Researcher: The target is an ImmA/IrrE family metallo-endopeptidase from Acetilactobacillus jinshanensis.

Target sequence: MVATMIIDDVINDLVAFAKRHHIIIKFLKMPSGMRSLAFIKQKFIIINTNCPESQLPFKIAHELGHVLLESDDRIFHSKSMDNRFSSEGTANDVALHLLIKFYLDECEEYNLNSVQPIMEQLHIAPKFLAKVQRITKECLTH

Starting minibinder: SLERFEKEFKIILDELSKMGNLDDVVVRMSPEEDMEEEEELSEEEREETQTFEKMLKAEFKARGYEIIDDDQ

A model of the two together, with the target as the first chain:
């Protein structure tokens, strides 16, 4: 199956990002519902691919978030994210920043009227609406 | 089915073990609450996943890994 959807592009961006930061990603079809894994100090993640493809970007970004925030070399700098945000930060907050950045990089023209396309196409849970709005505005003004 | 997964998983763990001389390995097992699709598992699928997760945790402990479960 060949997909020309933004999902594949964002996945490729996440994989390239991980490679630049020396994070190893292993894709493995695991039992349905089984959690993906992050080996923090080894900068090594295992992603369960037994899921709809639309969920892969968030799964990857979430595990990357754990490594970026929690590894000894602190790959993700607080300056690229609000210091208060980083100190409150969770893997989900890092994941949202990565997803929105790469989504916008792949969009040639983005209309600021709504973040609905971002949330729908990247399968982002509705509870993150306010965060997505804030992060998207930040990305578009820088 | 699970037999193939177990074989591939152990190969990945062996690869991890070769990456360096680290005093400890910390594995984080985070819930995927952001996906909100947990109700789609049958009871059999749920039981299978629970059984396999217990086996994974036992393997991690046998290898001396520290497990962080549902940490945010």
């Amino acid at each position: 199956m060949v997909a020309t959807m933004i999902i594949d592009d964002v996945i490729n961006d996440l994989v390239a990002f991980a490679k630049r930061h020396h994070i190893i990603i292993k894709f493995l079809k695991m039992p349905s519902g089984m959690r993906s894994l992050a080996f923090i100090k080894q900068k090594f993640i295992i992603i369960n691919t037994n899921c709809p493809e639309s969920q892969l970007p968030f799964k990857i970004a979430h595990e990357l978030g754990h490594v970026l925030l929690e590894s000894d070399d602190r790959i993700f700098h607080s300056k690229s994210m609000d210091n208060r945000f980083s100190s409150e930060g969770t893997a989900n907050d890092v994941a949202l920043h990565l997803l929105i950045k790469f989504y916008l990089d792949e969009c040639e023209e983005y209309n600021l009227n709504s973040v609905q396309p971002i949330m729908e196409q990247l399968h982002i849970a509705p509870k993150f609406l306010a965060k997505v709005q804030r992060i998207t505005k930040e990305c578009l003004t820088h | 089915s699970l037999e193939r997964f177990e074989k591939e998983f152990k190969i990945i763990l062996d690869e991890l073990s070769k990456m360096g001389n680290l005093d400890d390995v910390v594995v984080r097992m985070s819930p995927e609450e952001d996906m909100e699709e947990e109700e789609e598992l049958s009871e059999e699928e749920r039981e299978e996943t629970q059984t396999f997760e217990k086996m994974l945790k036992a393997e991690f402990k046998a290898r001396g890994y520290e497990i962080i479960d549902d940490d945010q």

Modeller: All structures and effects here come from computation, not from experiment.

Researcher: The first design makes the binder edits E15D, M19L and P31G. Glu15 forms a salt bridge with target Lys26, Met19 rests on target Ile24 and Phe44, and binder Pro31 grazes target Arg35 and His62. Are these predicted to be deleterious to binding?

Modeller: No, they are predicted to be advantageous, and all three carry forward. Leu19 keeps Ile24, while Asp15 and Gly31 make no steady contact. Contacts don't explain the gain, though glycine may let its loop settle more easily.

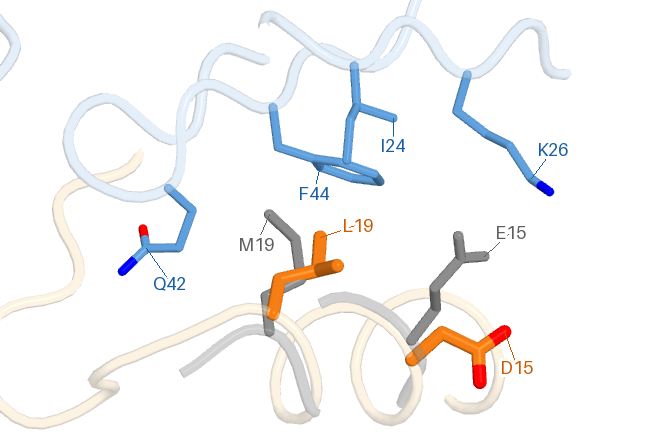
M19L and E15D near target Ile24, Lys26 and Phe44, with old side chains gray, new ones orange and target residues blue. Dashes in these pictures mark polar contacts in a single prediction; some don't hold up in repeat predictions, and the text doesn't count them.

Researcher: Is the best design so far improved by V27P, F52Y and Y65V? Val27 lies against target Leu37 and Phe39, Phe52 against target Pro31 and Met34, and Tyr65 against Phe39.

Modeller: It appears not; predicted binding worsens sharply. Tyr52 keeps its partners, but Pro27 and Val65 lose theirs. Proline, lacking a backbone NH, may also distort the binder strand that pairs with the target.

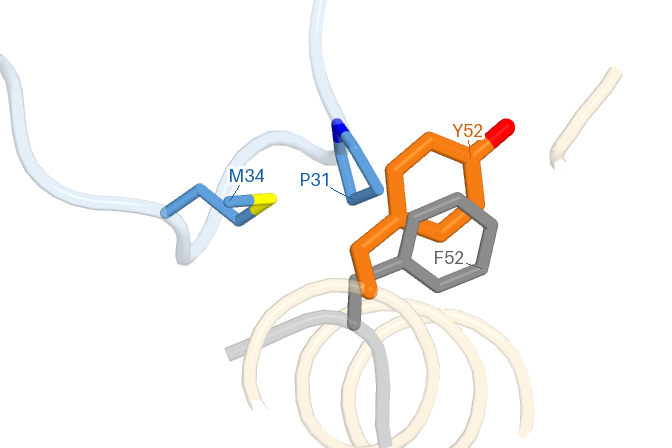
F52Y beside target Pro31 and Met34.

Researcher: How do V25N, V26M and L56V look? Val25 touches target Gln42, Val26 pairs backbones with target Ile40, and Leu56 meets target Met34.

Modeller: Unremarkable, with predicted binding essentially unchanged. Asn25 hydrogen-bonds to Gln42, Met26 keeps the pairing and Val56 still reaches Met34. Backbone bonds can survive a side-chain swap, which may explain the tolerance at 26.

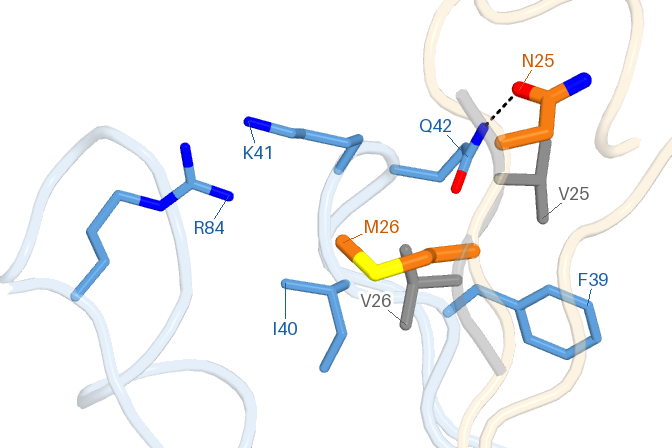
V26M and V25N near target Phe39, Ile40, Lys41 and Gln42.

Researcher: Arg28 bonds to target Ala38 and His66 and salt-bridges target Glu70. Asp34 contacts target Phe58, Asn92 and Lys127, and Met35 target Gln55. Does the binder attach better after R28T, D34S and M35Y?

Modeller: No, it is expected to attach less well. Ser34 trades Asn92 and Lys127 for a backbone bond to target Ala125, and Tyr35 hydrogen-bonds to Gln55. Thr28 keeps the Ala38 backbone bond but loses the Glu70 salt bridge, a plausible cost.

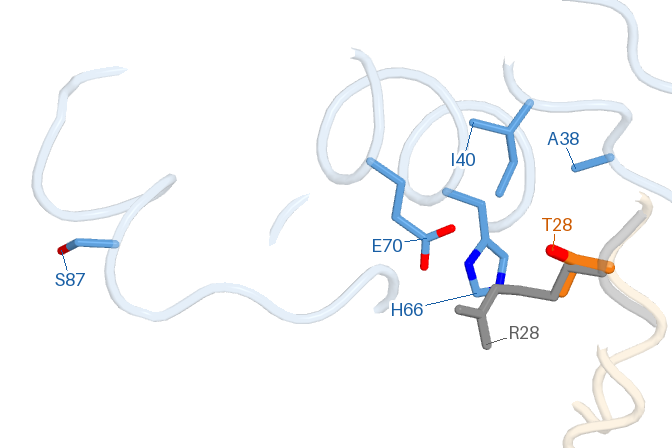
R28T near target Ala38, His66 and Glu70.

Researcher: Should E36Y, L56F and F60I count as a gain-of-binding variant? Glu36 touches target Pro126, Leu56 target Met34, and Phe60 target Phe39.

Modeller: No, it loses binding in the prediction. Tyr36 reaches target Gln55, Phe58 and His123, and Phe56 adds target Met30 and Leu37. Ile60, however, leaves Phe39, and losing that aromatic pairing may outweigh the additions.

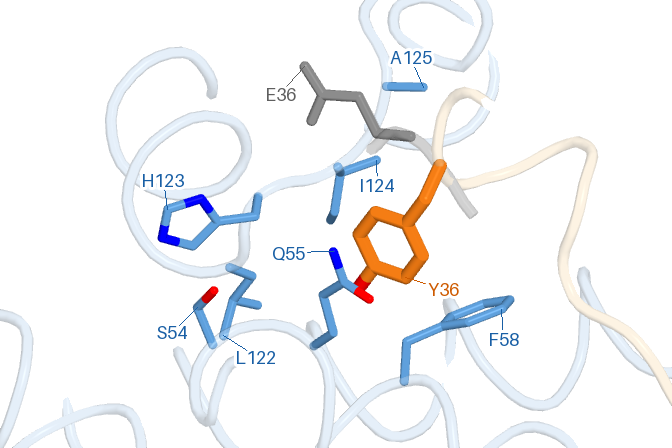
E36Y near target Gln55, Phe58 and His123.

Researcher: Are D34G, E39L and D71E deleterious? Asp34 contacts target Phe58, Asn92 and Lys127, Glu39 touches target Pro52, and Asp71 salt-bridges target Arg35.

Modeller: No, they are computed to be neutral. Gly34 makes only a backbone bond to target Ala125, Leu39 skims the surface and Glu71 keeps the bridge. The Asp34 side chain seems dispensable.

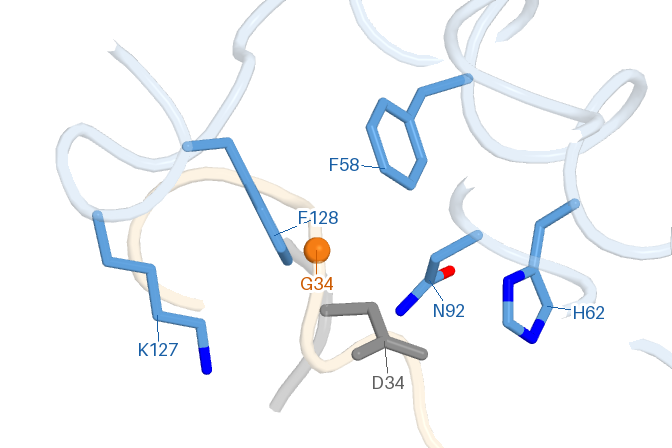
The D34G site near target Phe58, Asn92 and Lys127.

Researcher: Is the binder improved by L19Y, R28S and S30D? Leu19 touches target Ile24, Arg28 holds target His66 and Glu70, and Ser30 bonds to target Ser36 and Glu63.

Modeller: It appears not; modelled binding worsens. Tyr19 adds target Phe44, but Ser28 loses Glu70. Asp30 abandons Ser36 and Glu63 for target His62 and His66. Removing a positive charge and adding a negative one probably suits these glutamates poorly.

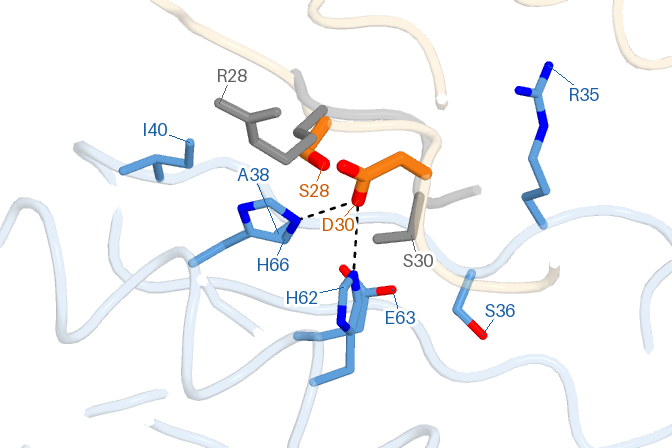
R28S and S30D near target Ser36, His62, Glu63 and His66.

Researcher: How do V27Q, D34Y and L41V look? Val27 sits on target Leu37 and Phe39, Asp34 by target Phe58, Asn92 and Lys127, and Leu41 on target Ser32 and Gly33.

Modeller: Very poor; predicted binding deteriorates greatly. No reliable bound arrangement emerges, so the new contacts are unknown. Polar glutamine on a hydrophobic patch is one suspect, given that V27P also features in a large loss.

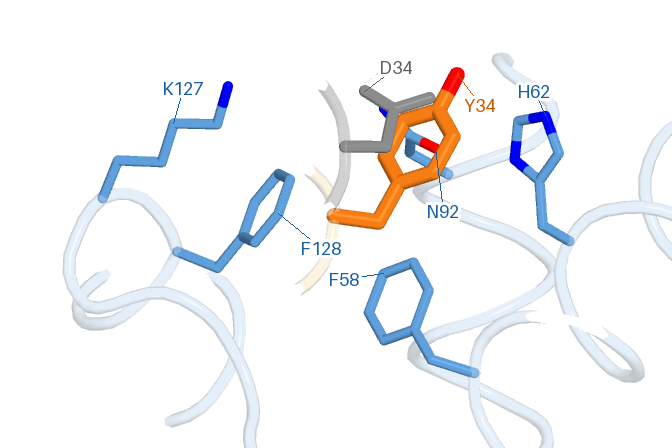
The D34Y site with target Phe58, His62, Asn92 and Lys127.

Researcher: Does it attach better after E39F and F52Y? Glu39 touches target Pro52, and Phe52 target Pro31 and Met34.

Modeller: No, it is predicted to attach about as before. Binder Phe39 finds no steady partner, while Tyr52 preserves both ring contacts. That suggests the earlier loss involving F52Y comes from V27P, Y65V or both.

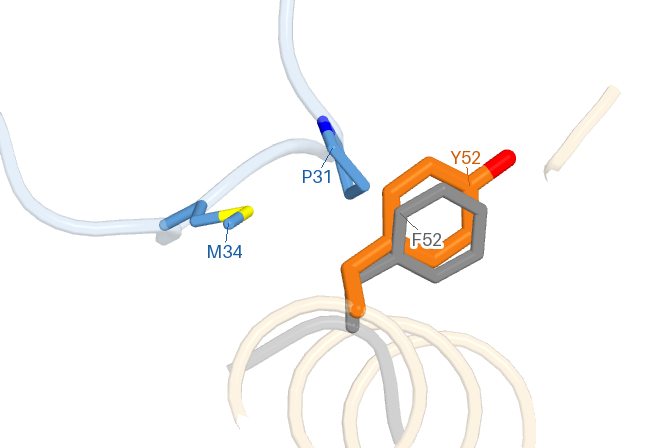
F52Y against target Pro31 and Met34.

Researcher: Do R28K, D34N and D71E make a gain-of-binding variant? The old residues salt-bridge target Glu70, Lys127 and Arg35, respectively.

Modeller: No, the computed effect is neutral. Asn34 hydrogen-bonds to target Gln55, His123 and Ala125, and Glu71 drifts off Arg35. Lys28 retains the Glu70 bridge, unlike threonine or serine, so a long, positive side chain seems to be what matters.

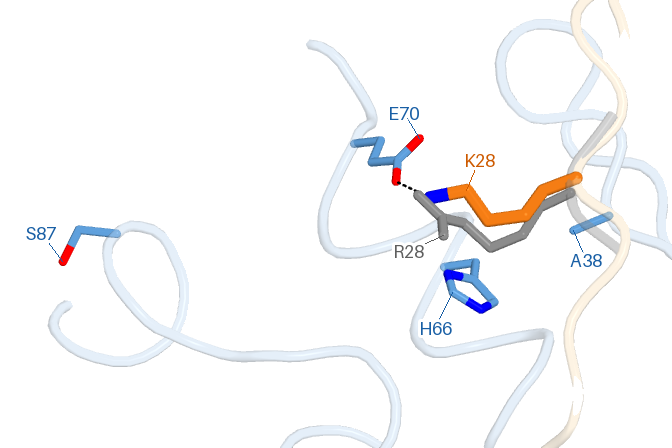
R28K near target Ala38, His66 and Glu70.

Researcher: Are E36A, E53Y and F60H deleterious? Glu36 touches target Pro126, Glu53 contacts target Met34 and salt-bridges target Arg35, and Phe60 meets target Phe39.

Modeller: Yes, severely so in the prediction, which cannot place the binder with confidence. Tyrosine cannot replace the charge facing Arg35, and histidine is more polar than phenylalanine. Either could contribute, as could the loss of Glu36.

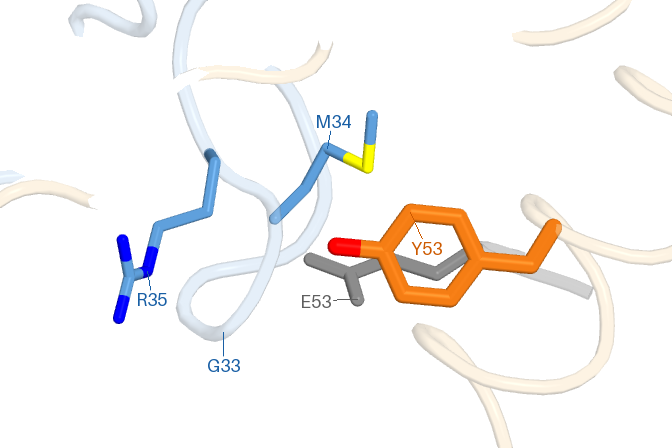
The E53Y site with target Gly33, Met34 and Arg35.

Researcher: Is the binder improved by L16I and E37I? Leu16 nestles against target Phe39, Gln42 and Phe44, while Glu37 just brushes target Gln55.

Modeller: It appears so; predicted binding improves, making this the best design so far. Ile16 keeps the same partners, and Ile37 only grazes Gln55 and target His123. Branched isoleucine may fit the aromatic patch better, but the contacts show no clear cause.

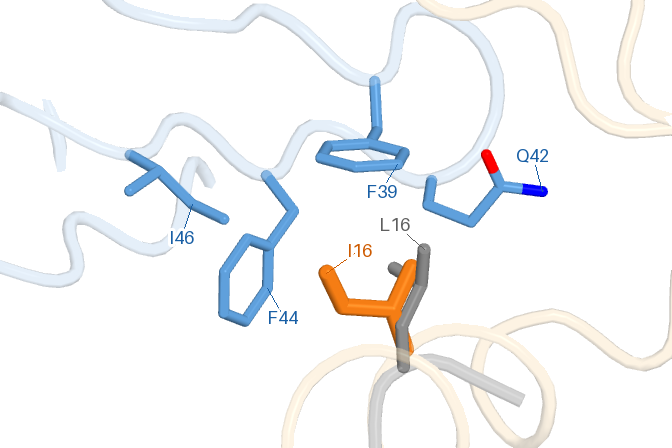
L16I among target Phe39, Gln42 and Phe44.

Researcher: How do D24N and M29F look? Asp24 salt-bridges target Lys41. Met29 lies along target Arg35 and Leu37, with a backbone hydrogen bond to Arg35.

Modeller: Poor; modelled binding deteriorates. Asn24 touches Lys41 without the charge pairing. Phe29 adds target Met34 but loses the backbone bond, perhaps because a rigid ring fits less readily than flexible methionine.

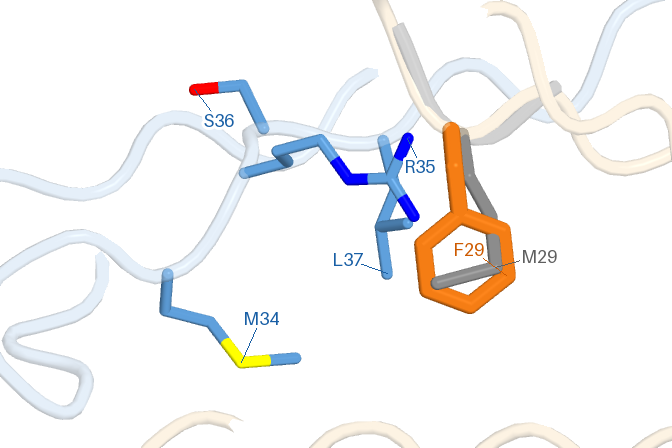
M29F near target Met34, Arg35 and Leu37.

Researcher: Does it attach better after R28M, D34E and L56K? Arg28 holds target His66 and Glu70, Asp34 contacts target Lys127 and Phe128, and Leu56 touches target Met34.

Modeller: No, it is expected to attach far less well. Met28 adds packing with target Ala38 and Ile40 but loses Glu70, so length alone seems insufficient. Glu34 makes only glancing contact, and Lys56 brings a probably repulsive charge near target Arg35.

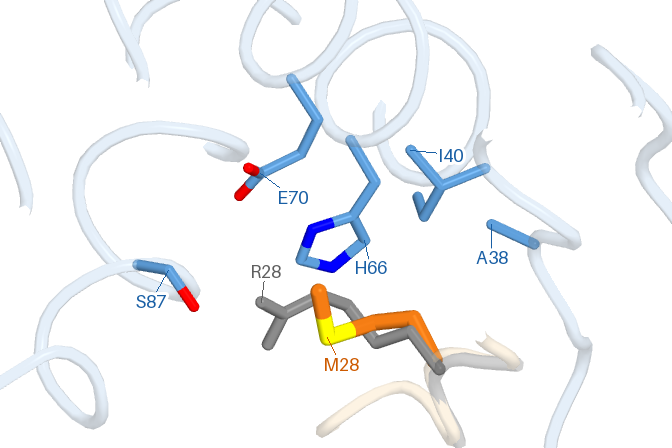
R28M near target Ala38, Ile40, His66 and Glu70.

Researcher: Should L22F, D24N and E36R count as a gain-of-binding variant? Leu22 has no steady partner, Asp24 salt-bridges target Lys41, and Glu36 now touches target Phe58.

Modeller: No, the predicted effect is neutral. Phe22 reaches Lys41 and target Gln42, and Asn24 hydrogen-bonds to both. Arg36 bonds to target Gln55 but sits near the like-charged target Lys59. D24N looks tolerable, pointing to M29F in the earlier loss, unless Phe22 compensates here.

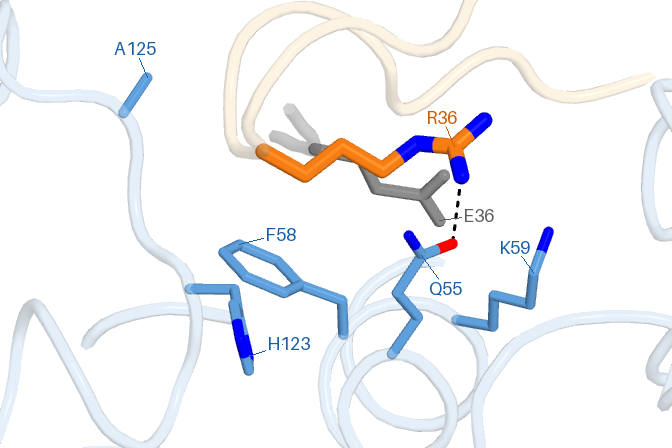
E36R near target Gln55, Phe58 and Lys59.

Researcher: Are L41N, D69N and D70E deleterious? Leu41 covers target Ser32 and Gly33, Asp69 salt-bridges target Arg35, and Asp70 brushes Arg35 and target His66.

Modeller: Yes, the prediction is strongly deleterious. Asn41 hydrogen-bonds to Ser32, Asn69 loses Arg35, and binder Glu70 approaches target Glu88. Binder Ser30 also loses its bonds to target Ser36 and Glu63. A lost charge pair and new repulsion probably contribute.

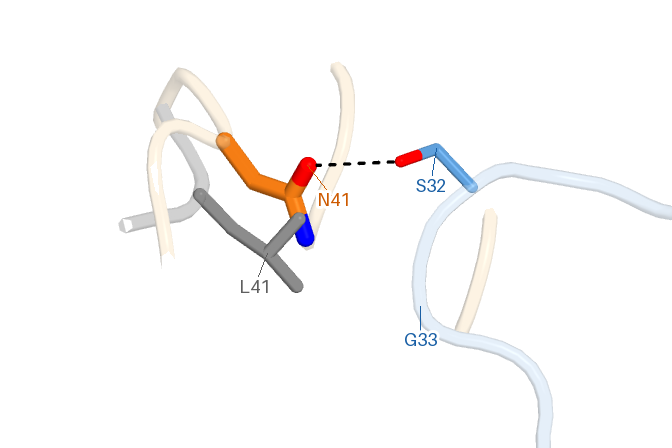
L41N beside target Ser32 and Gly33.

Researcher: Is the binder improved by D34Y, T49I and D71Y? Asp34 contacts target Lys127 and Phe128, Thr49 bonds to target Ser32 and touches target Met34, and Asp71 salt-bridges target Arg35.

Modeller: It appears so; predicted binding improves, and all three carry forward. Tyr34 fits among target Phe58, Lys59, His62 and Phe128, with a backbone bond to target Ala125. Ile49 covers target Ser32 through Met34, and Tyr71 leans on Arg35. Broader packing plausibly outweighs the lost salt bridges, though no edit is isolated. The earlier loss involving D34Y now points more toward V27Q or L41V.

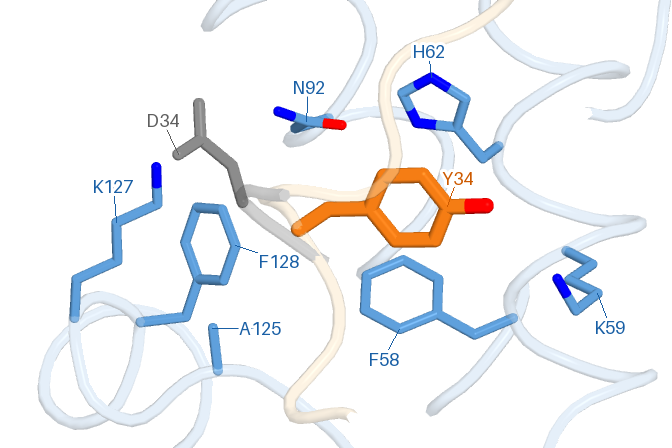
D34Y among target Phe58, Lys59, His62 and Phe128.

Researcher: How do S30Q, E36F and F52L look? Ser30 bonds to target Ser36 and Glu63, Glu36 contacts target His123 and Pro126, and Phe52 covers target Met30, Pro31 and Met34.

Modeller: Very poor; computed binding deteriorates markedly. Gln30 keeps Ser36 and touches target His62 but loses the Glu63 hydrogen bond. Phe36 loses a backbone bond to His123, and Leu52 no longer reaches Met30. These small losses may add up.

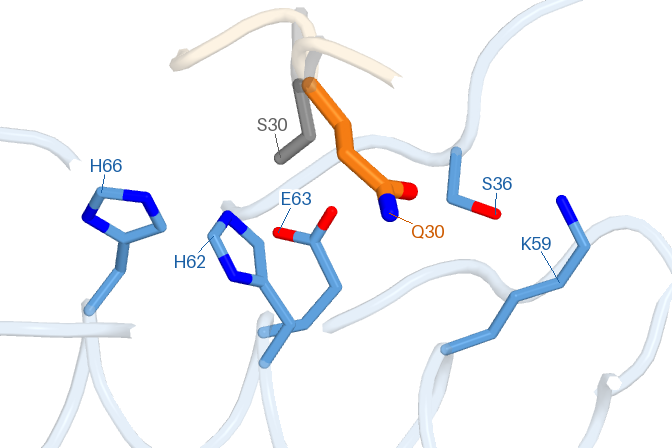
S30Q near target Ser36, His62 and Glu63.

Researcher: Does it attach better after M29W and F60V? Met29 lies along target Arg35 and Leu37, and Phe60 against target Phe39.

Modeller: No, it is predicted to attach much less well. Trp29 keeps both neighbors but, like phenylalanine, loses the backbone bond to Arg35. Val60 makes no steady contact, probably being too short to reach Phe39.

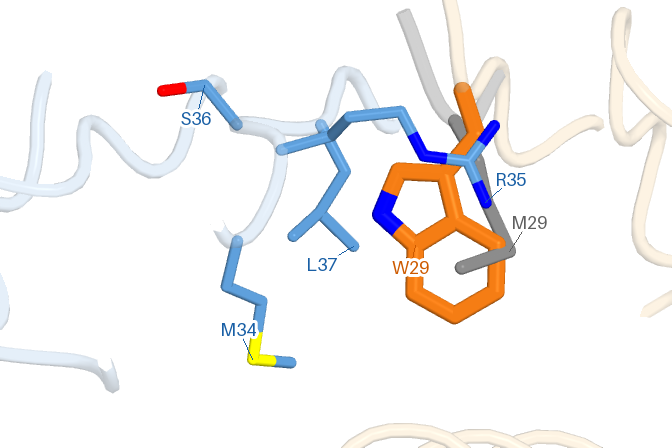
M29W near target Met34, Arg35 and Leu37.

Researcher: Which design is best overall?

Modeller: The one combining E15D, M19L, P31G, L16I, E37I, D34Y, T49I and D71Y. Its interface is confidently modelled, and its predicted binding is far better than the starting design's.

Final sequence: SLERFEKEFKIILDDISKLGNLDDVVVRMSGEEYMEIEEELSEEEREEIQTFEKMLKAEFKARGYEIIDDYQ

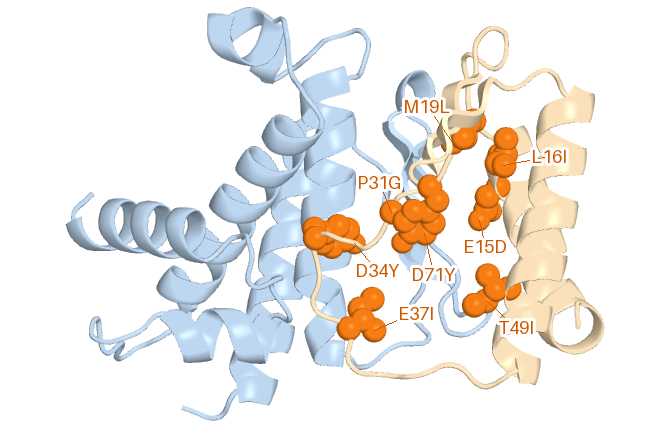
The final complex, with the target pale blue, the binder pale orange and side chains that differ from the start as orange spheres.

Researcher: What does this target want from a binder?

Modeller: Since the edits come in groups, individual preferences are inferences. The predictions favor a binder strand paired with target Ala38 and Ile40. Along it and just beyond, they favor valine at 27 against target Leu37 and Phe39, arginine or lysine at 28 for target Glu70, flexible methionine at 29, and small serine at 30 for target Glu63.

Around that strand, they favor hydrophobic cover: Ile16 and Phe60 on target Phe39, and Ile49 and an aromatic ring at 52 on target Met34. Binder Tyr34 appears to suit the site around target Phe58 and Phe128, while acidic Glu53 and Asp69 complement target Arg35. Binder positions 25, 26 and 39 seem tolerant.

They disfavor proline or glutamine at 27, an uncharged residue at 28, rings at 29, larger residues at 30, replacing Phe60, and like charges beside target Arg35 or Glu88. Extra contacts often fail to help when existing hydrogen bonds or charge pairs at the center of the interface are lost.